The target was the bacterial CRISPR-associated endoribonuclease Cas2.

Target sequence: MSTRGWYLVAYDVRDDARLRRTAKLLEGYGERVQYSVFRCHLSTREEEKLRWDLTRLLVKEDGWLIVPVCESCIKRLRKRDTRAAWPEDPPGHVII

Starting nanobody, numbered sequentially along its chain: EVQLVESGGGLVQAGGSLRLSCVASGIISSKYGMAWYRQPPGNERDWVATIVSGLTIYADSVKGRFTVSRDNAKNTLYLQMNSLEPEDTATYYCWDGQRQIWGQGTLVTVSS

Predicted starting complex, target first:
Amino acid sequence: MSTRGWYLVAYDVRDDARLRRTAKLLEGYGERVQYSVFRCHLSTREEEKLRWDLTRLLVKEDGWLIVPVCESCIKRLRKRDTRAAWPEDPPGHVII
Amino acid sequence: EVQLVESGGGLVQAGGSLRLSCVASGIISSKYGMAWYRQPPGNERDWVATIVSGLTIYADSVKGRFTVSRDNAKNTLYLQMNSLEPEDTATYYCWDGQRQIWGQGTLVTVSS
Repeated sequence: MSTRGWYLVAYDVRDDARLRRTAKLLEGYGERVQYSVFRCHLSTREEEKLRWDLTRLLVKEDGWLIVPVCESCIKRLRKRDTRAAWPEDPPGHVII
Repeated sequence: EVQLVESGGGLVQAGGSLRLSCVASGIISSKYGMAWYRQPPGNERDWVATIVSGLTIYADSVKGRFTVSRDNAKNTLYLQMNSLEPEDTATYYCWDGQRQIWGQGTLVTVSS
């Protein structure tokens, strides 16, 4: 039985249809924290499945990464990304 | 097989700067992102920064002080560290998302 861990999932998808499908896929695994970035609480099996799903969905011109992060790191991020307006807001850095 | 080699660590005074490099010994696709982590003495390895294509993401503790960048032609990942503080003391590791491999680490010591 694998323990659950926290992950950030970041992507840079070059096609609008694939971008929407990627976001929809990730909504099944976790919650958006900023444009093209999700945080997910996953078991080892779930992380492997997500990796497979992204590999099949995305093409060579797209970029993506699943980043394991510590629980304290991920907790600090939740309070900063509750706004409806996403990264096009002028006021500053997107931090994860 | 791909190996990651970090360099550029050393002893620096608080307020100083260092630039770390991570050279990959094989072809690494820009499709998969890379990251920097650090492990302070006696603590767990902690995420610092991520780059995937043009997207960069930073931990709160380094925001505005550290900059990650990538030179795909040289298969090199960089971490520019400015305004260093004693709590930045750690072994810094490069991580490749494609192969989920680590480098050997480079030690950064920040003295007060």

All structures and binding effects described here were predicted by computation, and none was measured.

## L55Y

Adding L55Y to the binder was predicted to make binding far weaker, and the starting design remained the incumbent. In CDR2, L55 had only grazed target A10, Y11, S36 and V37. The variant could not be placed reliably on the target, so the cause was uncertain, although the site may have been sensitive to side-chain shape.

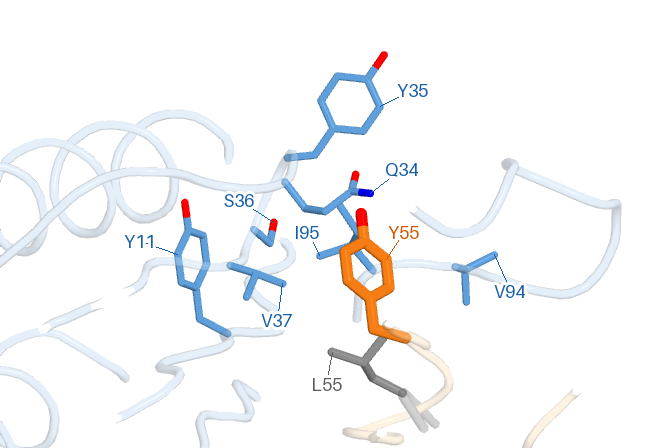
L55Y near target Y11, S36 and V37, with the old side chain gray, the new one orange and target residues blue. The close-ups each come from a single predicted structure, whose polar contacts are dashed; the text counts only contacts that most of the models share.

## G97N

When G97N was introduced into CDR3, predicted binding held about steady. Glycine had scarcely reached target R51 and L65, whereas asparagine packed against L65 and hydrogen-bonded to R51 and the backbone of W64 and I66. Elsewhere, binder I57 gained packing on target L8, but binder W47 and W95 lost theirs on target V67 and P68, respectively. Gains and losses may have cancelled, and the replacement was not kept.

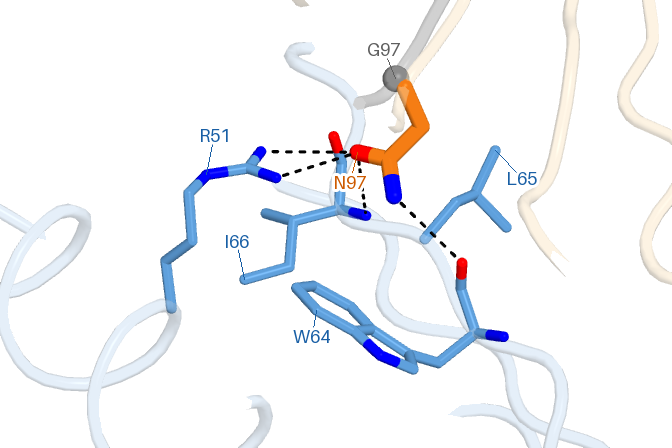
G97N with target R51, W64, L65 and I66.

## Q100E

For Q100E, the direction of predicted binding was upward, and this variant became the incumbent. In CDR3, Q100 had rested against R51 on a target helix. Glutamate, similar in size but negatively charged, formed a salt bridge with that arginine. The attraction presumably outweighed both the nearby like charge of target E47 and the loss of packing between binder Y32 and target W64.

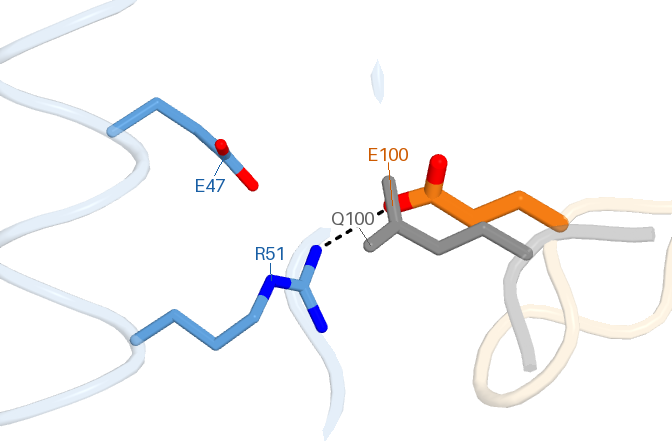
Q100E with target E47 and R51.

## G97N on the Q100E background

Compared with the new incumbent, the G97N variant was predicted to bind worse and was set aside. Asparagine again replaced a marginal contact with hydrogen bonds to target R51, W64 and I66, but the pose shifted. Although binder K31, T50 and V52 gained packing, binder D46 lost its salt bridge to target R76, and binder W95 lost contact with target P68. The local bonds may have come at the expense of the wider fit.

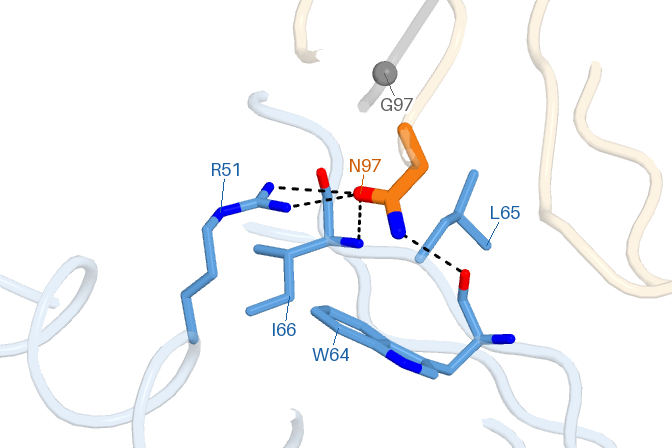
G97N beside target R51 and W64 to I66.

## V52T

Adding V52T was expected to weaken binding greatly, so valine stayed. This CDR2 residue had packed against target G63, W64 and L65, and no dependable pose emerged for the variant. Threonine has nearly the shape of valine but exchanges a methyl group for a hydroxyl, which suggested that this largely nonpolar patch tolerated polarity poorly.

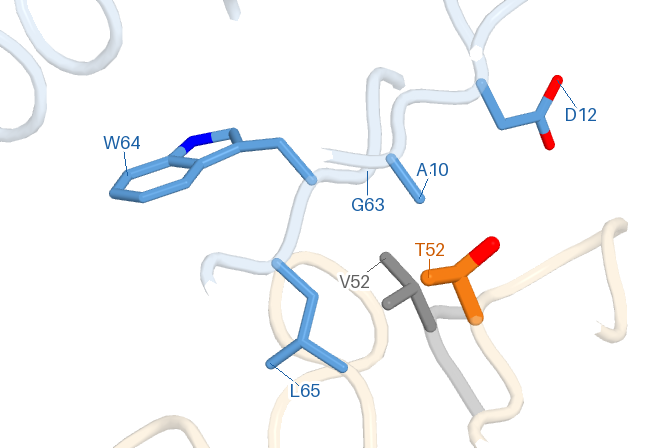
V52T with target A10, G63, W64 and L65.

## S53Q

With S53Q introduced into CDR2, modelled binding was essentially unchanged, and the incumbent stood. Serine had hydrogen-bonded to target D12 and R14. Glutamine bonded to both the side chain and backbone of D12 and added packing on target G63, but gave up the bond to R14. Binder K31 also lost its bond to the backbone of target E61, making the exchange apparently an even one.

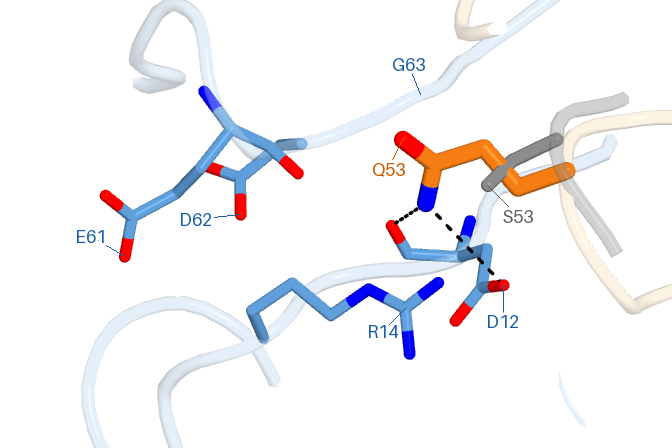
S53Q with target D12, R14 and G63.

## S53Y/E100D

For S53Y/E100D, predicted binding moved sharply downward, and neither replacement was retained. The incumbent had linked binder S53 to target D12 and R14, and binder E100 to target R51, but the variant's contacts could not be established. Tyrosine might have crowded the target loop, or the shorter aspartate might have fallen short of R51; the two effects were not separated.

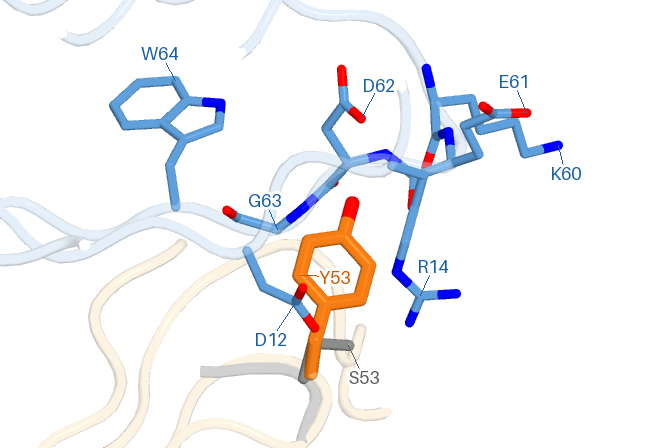
S53Y, overlaid on the earlier design's pose, near target D12, R14 and K60 to W64.

## L55M/I57H

Against the incumbent, the L55M/I57H variant was predicted to bind far worse and was discarded. In CDR2, L55 had lightly touched target A10, Y11, Y35 and S36, while I57 had packed on target V37. No trustworthy arrangement was found for the variant. Either a more flexible methionine or a polar histidine facing valine could have disturbed this aliphatic fit.

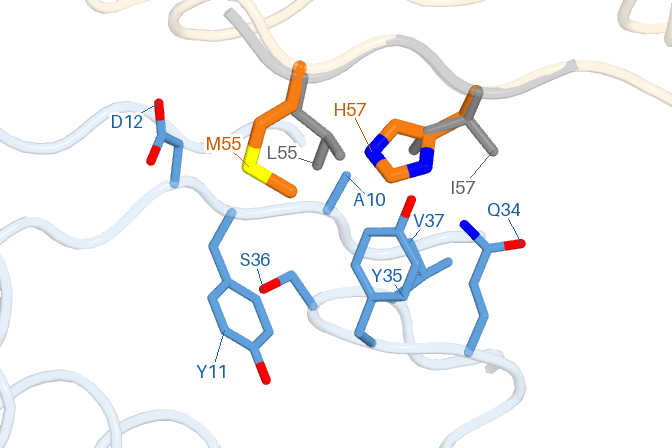
L55M/I57H, overlaid on the earlier design's pose, near target A10, Y11 and Q34 to V37.

## G33Y

Adding G33Y to CDR1 was predicted to make binding much weaker, and glycine was kept. G33 had made only glancing contact with W64 and L65 on a target strand, and the variant's position was unresolved. Glycine lets backbones approach closely, so there was plausibly no room for an aromatic ring.

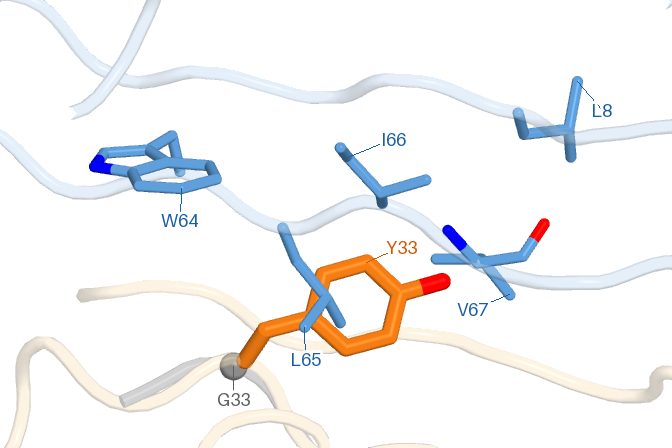
G33Y, overlaid on the earlier design's pose, near target L8 and W64 to V67.

## K31G

When K31G was introduced, predicted binding tightened, and K31G/Q100E became the incumbent. The CDR1 lysine had packed on target E61 and hydrogen-bonded to its backbone, but had also held a positive charge near target R14. Glycine merely brushed target D62 and G63, and binder S53 lost its hydrogen bond to target D12. Relief from charge repulsion, or greater backbone freedom, may have been worth more than the lost contacts.

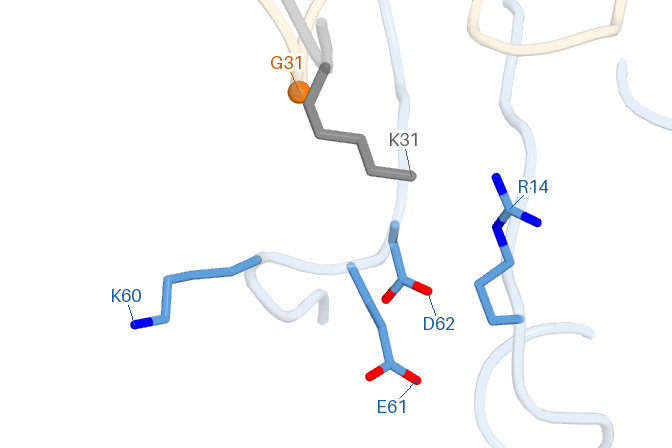
K31G with target R14, K60, E61 and D62.

## G31S/T56Y

For G31S/T56Y, predicted binding showed no clear movement, and the pair was not carried forward. Serine, like glycine, only skimmed the target around D62 and G63. In CDR2, T56 had hardly met target Q34, whereas Y56 packed on target H93 and formed a backbone hydrogen bond with target V94. Binder S53 and G54 also gained hydrogen bonds to target D12, and S53 to target R14. The contacts did not explain the lack of improvement.

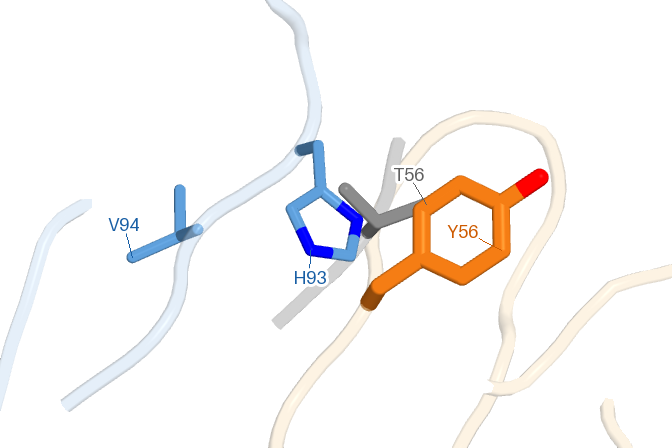
T56Y with target H93 and V94.

## G97N on the K31G/Q100E background

Assessed against this incumbent, the G97N variant was predicted to bind worse and was dropped. Where glycine had grazed target L65, asparagine again bonded to target R51, W64 and I66, and binder G33, Y37 and T50 gained contacts too. These gains did not account for the decline. Burying an amide may have cost as much as its bonds returned, with competition for R51 a possible further penalty once binder E100 was present.

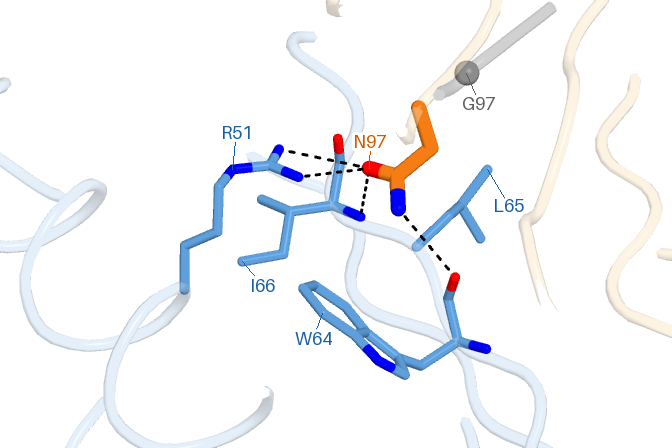
G97N among target R51, W64, L65 and I66.

## G31S/L55K

Adding G31S/L55K was expected to weaken binding severely, leaving the incumbent in place. Binder G31 had lain near target D62 and G63, and binder L55 near target A10, Y11 and Y35 to V37; the variant yielded no credible pose. Serine had been tolerated alongside T56Y, so a charge on the partly nonpolar surface was a plausible cause, although L55K was not tested alone.

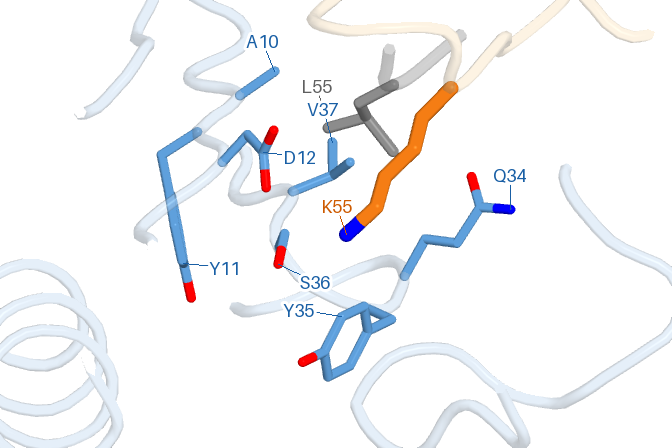
L55K with target A10, Y11, Y35 and V37.

## V52T on the K31G/Q100E background

When V52T was introduced again, modelled binding was far looser, and the replacement was rejected. Valine had still been packed against target G63, W64 and L65, and the threonine variant again lacked a reliable placement. The same result on another background supported the inference that this position needed a nonpolar side chain.

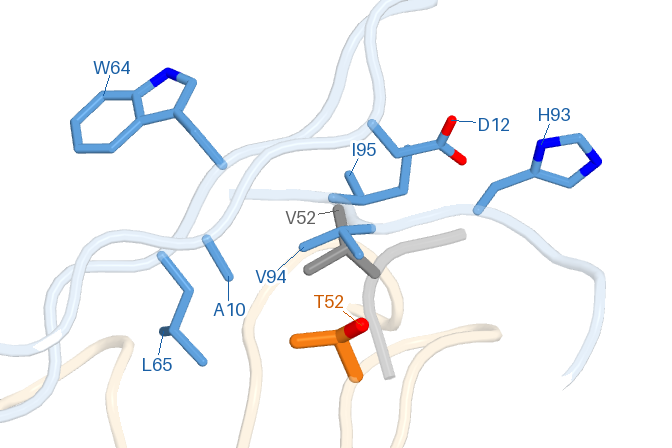
V52T with target A10, D12, W64 and L65.

## L55R

For L55R, the predicted direction was steeply downward, so leucine remained. Its contacts with target A10, Y11 and Y35 to V37 had been slight, yet with arginine the complex could not be modelled with confidence. Every variant that altered binder L55 had fared badly, consistent with a site that preferred a compact, branched, nonpolar residue.

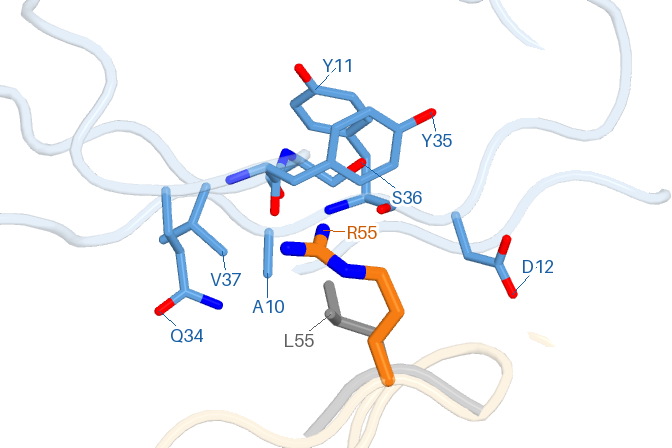
L55R, overlaid on the earlier design's pose, near target A10 to D12 and Q34 to V37.

## G31Y/G33D

Relative to the incumbent, the G31Y/G33D variant was predicted to bind far worse and was not adopted. Both CDR1 glycines had sat lightly against the target segment from D62 to L65, and the variant's pose was too uncertain to interpret. Added bulk at either position, or a carboxylate beside target W64 and L65, might have prevented close approach.

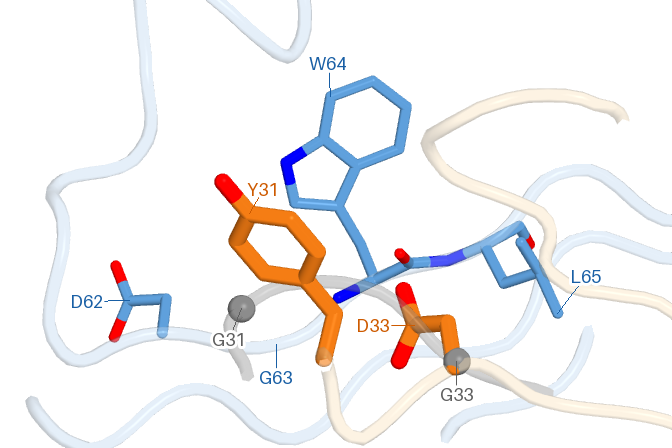
G31Y/G33D, overlaid on the earlier design's pose, near target D62 to L65.

## S53K/G54R

Adding S53K/G54R to CDR2 was predicted to make binding tighter, and both replacements joined the incumbent. Serine had packed only on target D12, whereas lysine also reached target D62 and G63. Glycine had made minimal contact with D12, whereas R54 hydrogen-bonded to it through the binder backbone. Positive charge probably suited these acidic loops, despite like charges between binder R54 and target R14 and between binder E100 and target E47. Neither replacement could be credited alone.

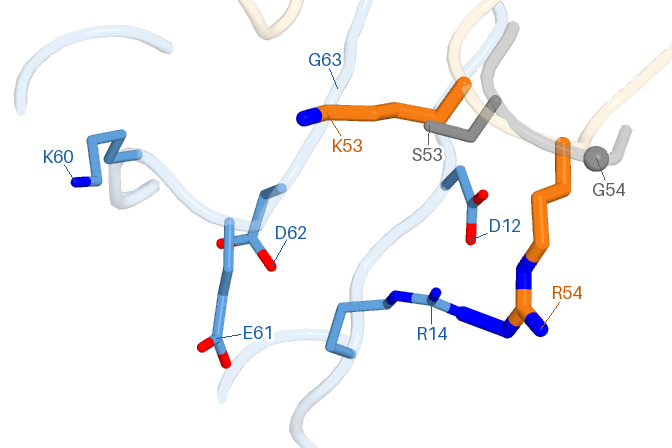
S53K/G54R with target D12, R14, D62 and G63.

## R54Q/W95L

With R54Q/W95L introduced, predicted binding became far looser, and the incumbent was retained. Q54 lost the backbone hydrogen bond to target D12. In CDR3, W95 had spanned target L65, V67 and P68, but leucine reached only V67. Binder E44 and W47 lost packing on target C70 and V67, respectively, and binder K53 came near the like charge of target R14, although binder T50 and V52 gained packing. Reduced hydrophobic coverage and the lost bond could both have contributed.

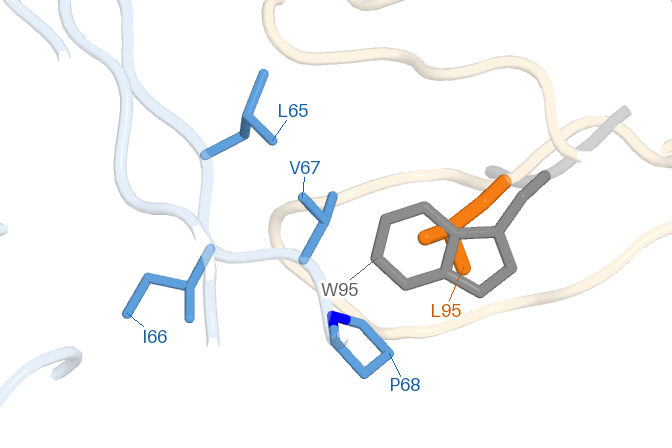
W95L with target L65, I66, V67 and P68.

## The resulting design

The best design overall was K31G/S53K/G54R/Q100E. It was predicted to bind far better than the starting nanobody, and its interface was modelled with moderate confidence.

Final sequence: EVQLVESGGGLVQAGGSLRLSCVASGIISSGYGMAWYRQPPGNERDWVATIVKRLTIYADSVKGRFTVSRDNAKNTLYLQMNSLEPEDTATYYCWDGQREIWGQGTLVTVSS

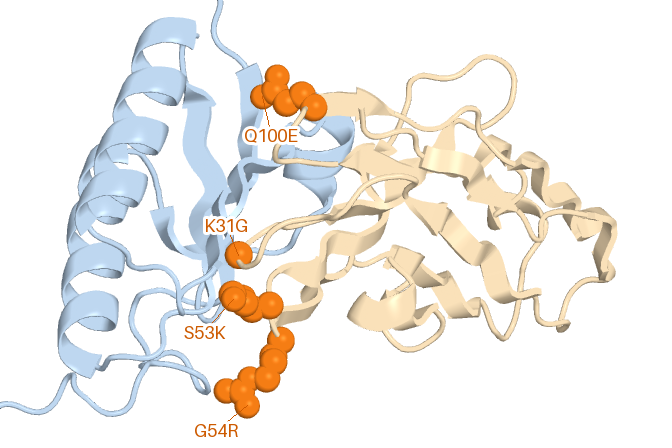
The final complex, with the target pale blue, the binder pale orange and side chains that differ from the start shown as orange spheres.

The predictions favored a binder that covered the nonpolar target surface from W64 to V69 with valine at position 52 and tryptophans at 47 and 95, while binder L55 and I57 supplied branched aliphatic contacts with target A10 and V37. In the framework, Y37 hydrogen-bonded to the backbone of target P68, E44 bonded to target S72, and D46 paired with target R76, although none of these was varied.

Around this core, the predictions favored glutamate at binder position 100 opposite target R51, the K53/R54 pair beside target D12 and D62, a small uncharged residue at 31, and glycine at 33 and 97. They disfavored a hydroxyl at 52, aromatic or charged residues at 55, and bulk at 33. Extra hydrogen bonds, such as those from asparagine at 97, were not in themselves enough to improve predicted binding.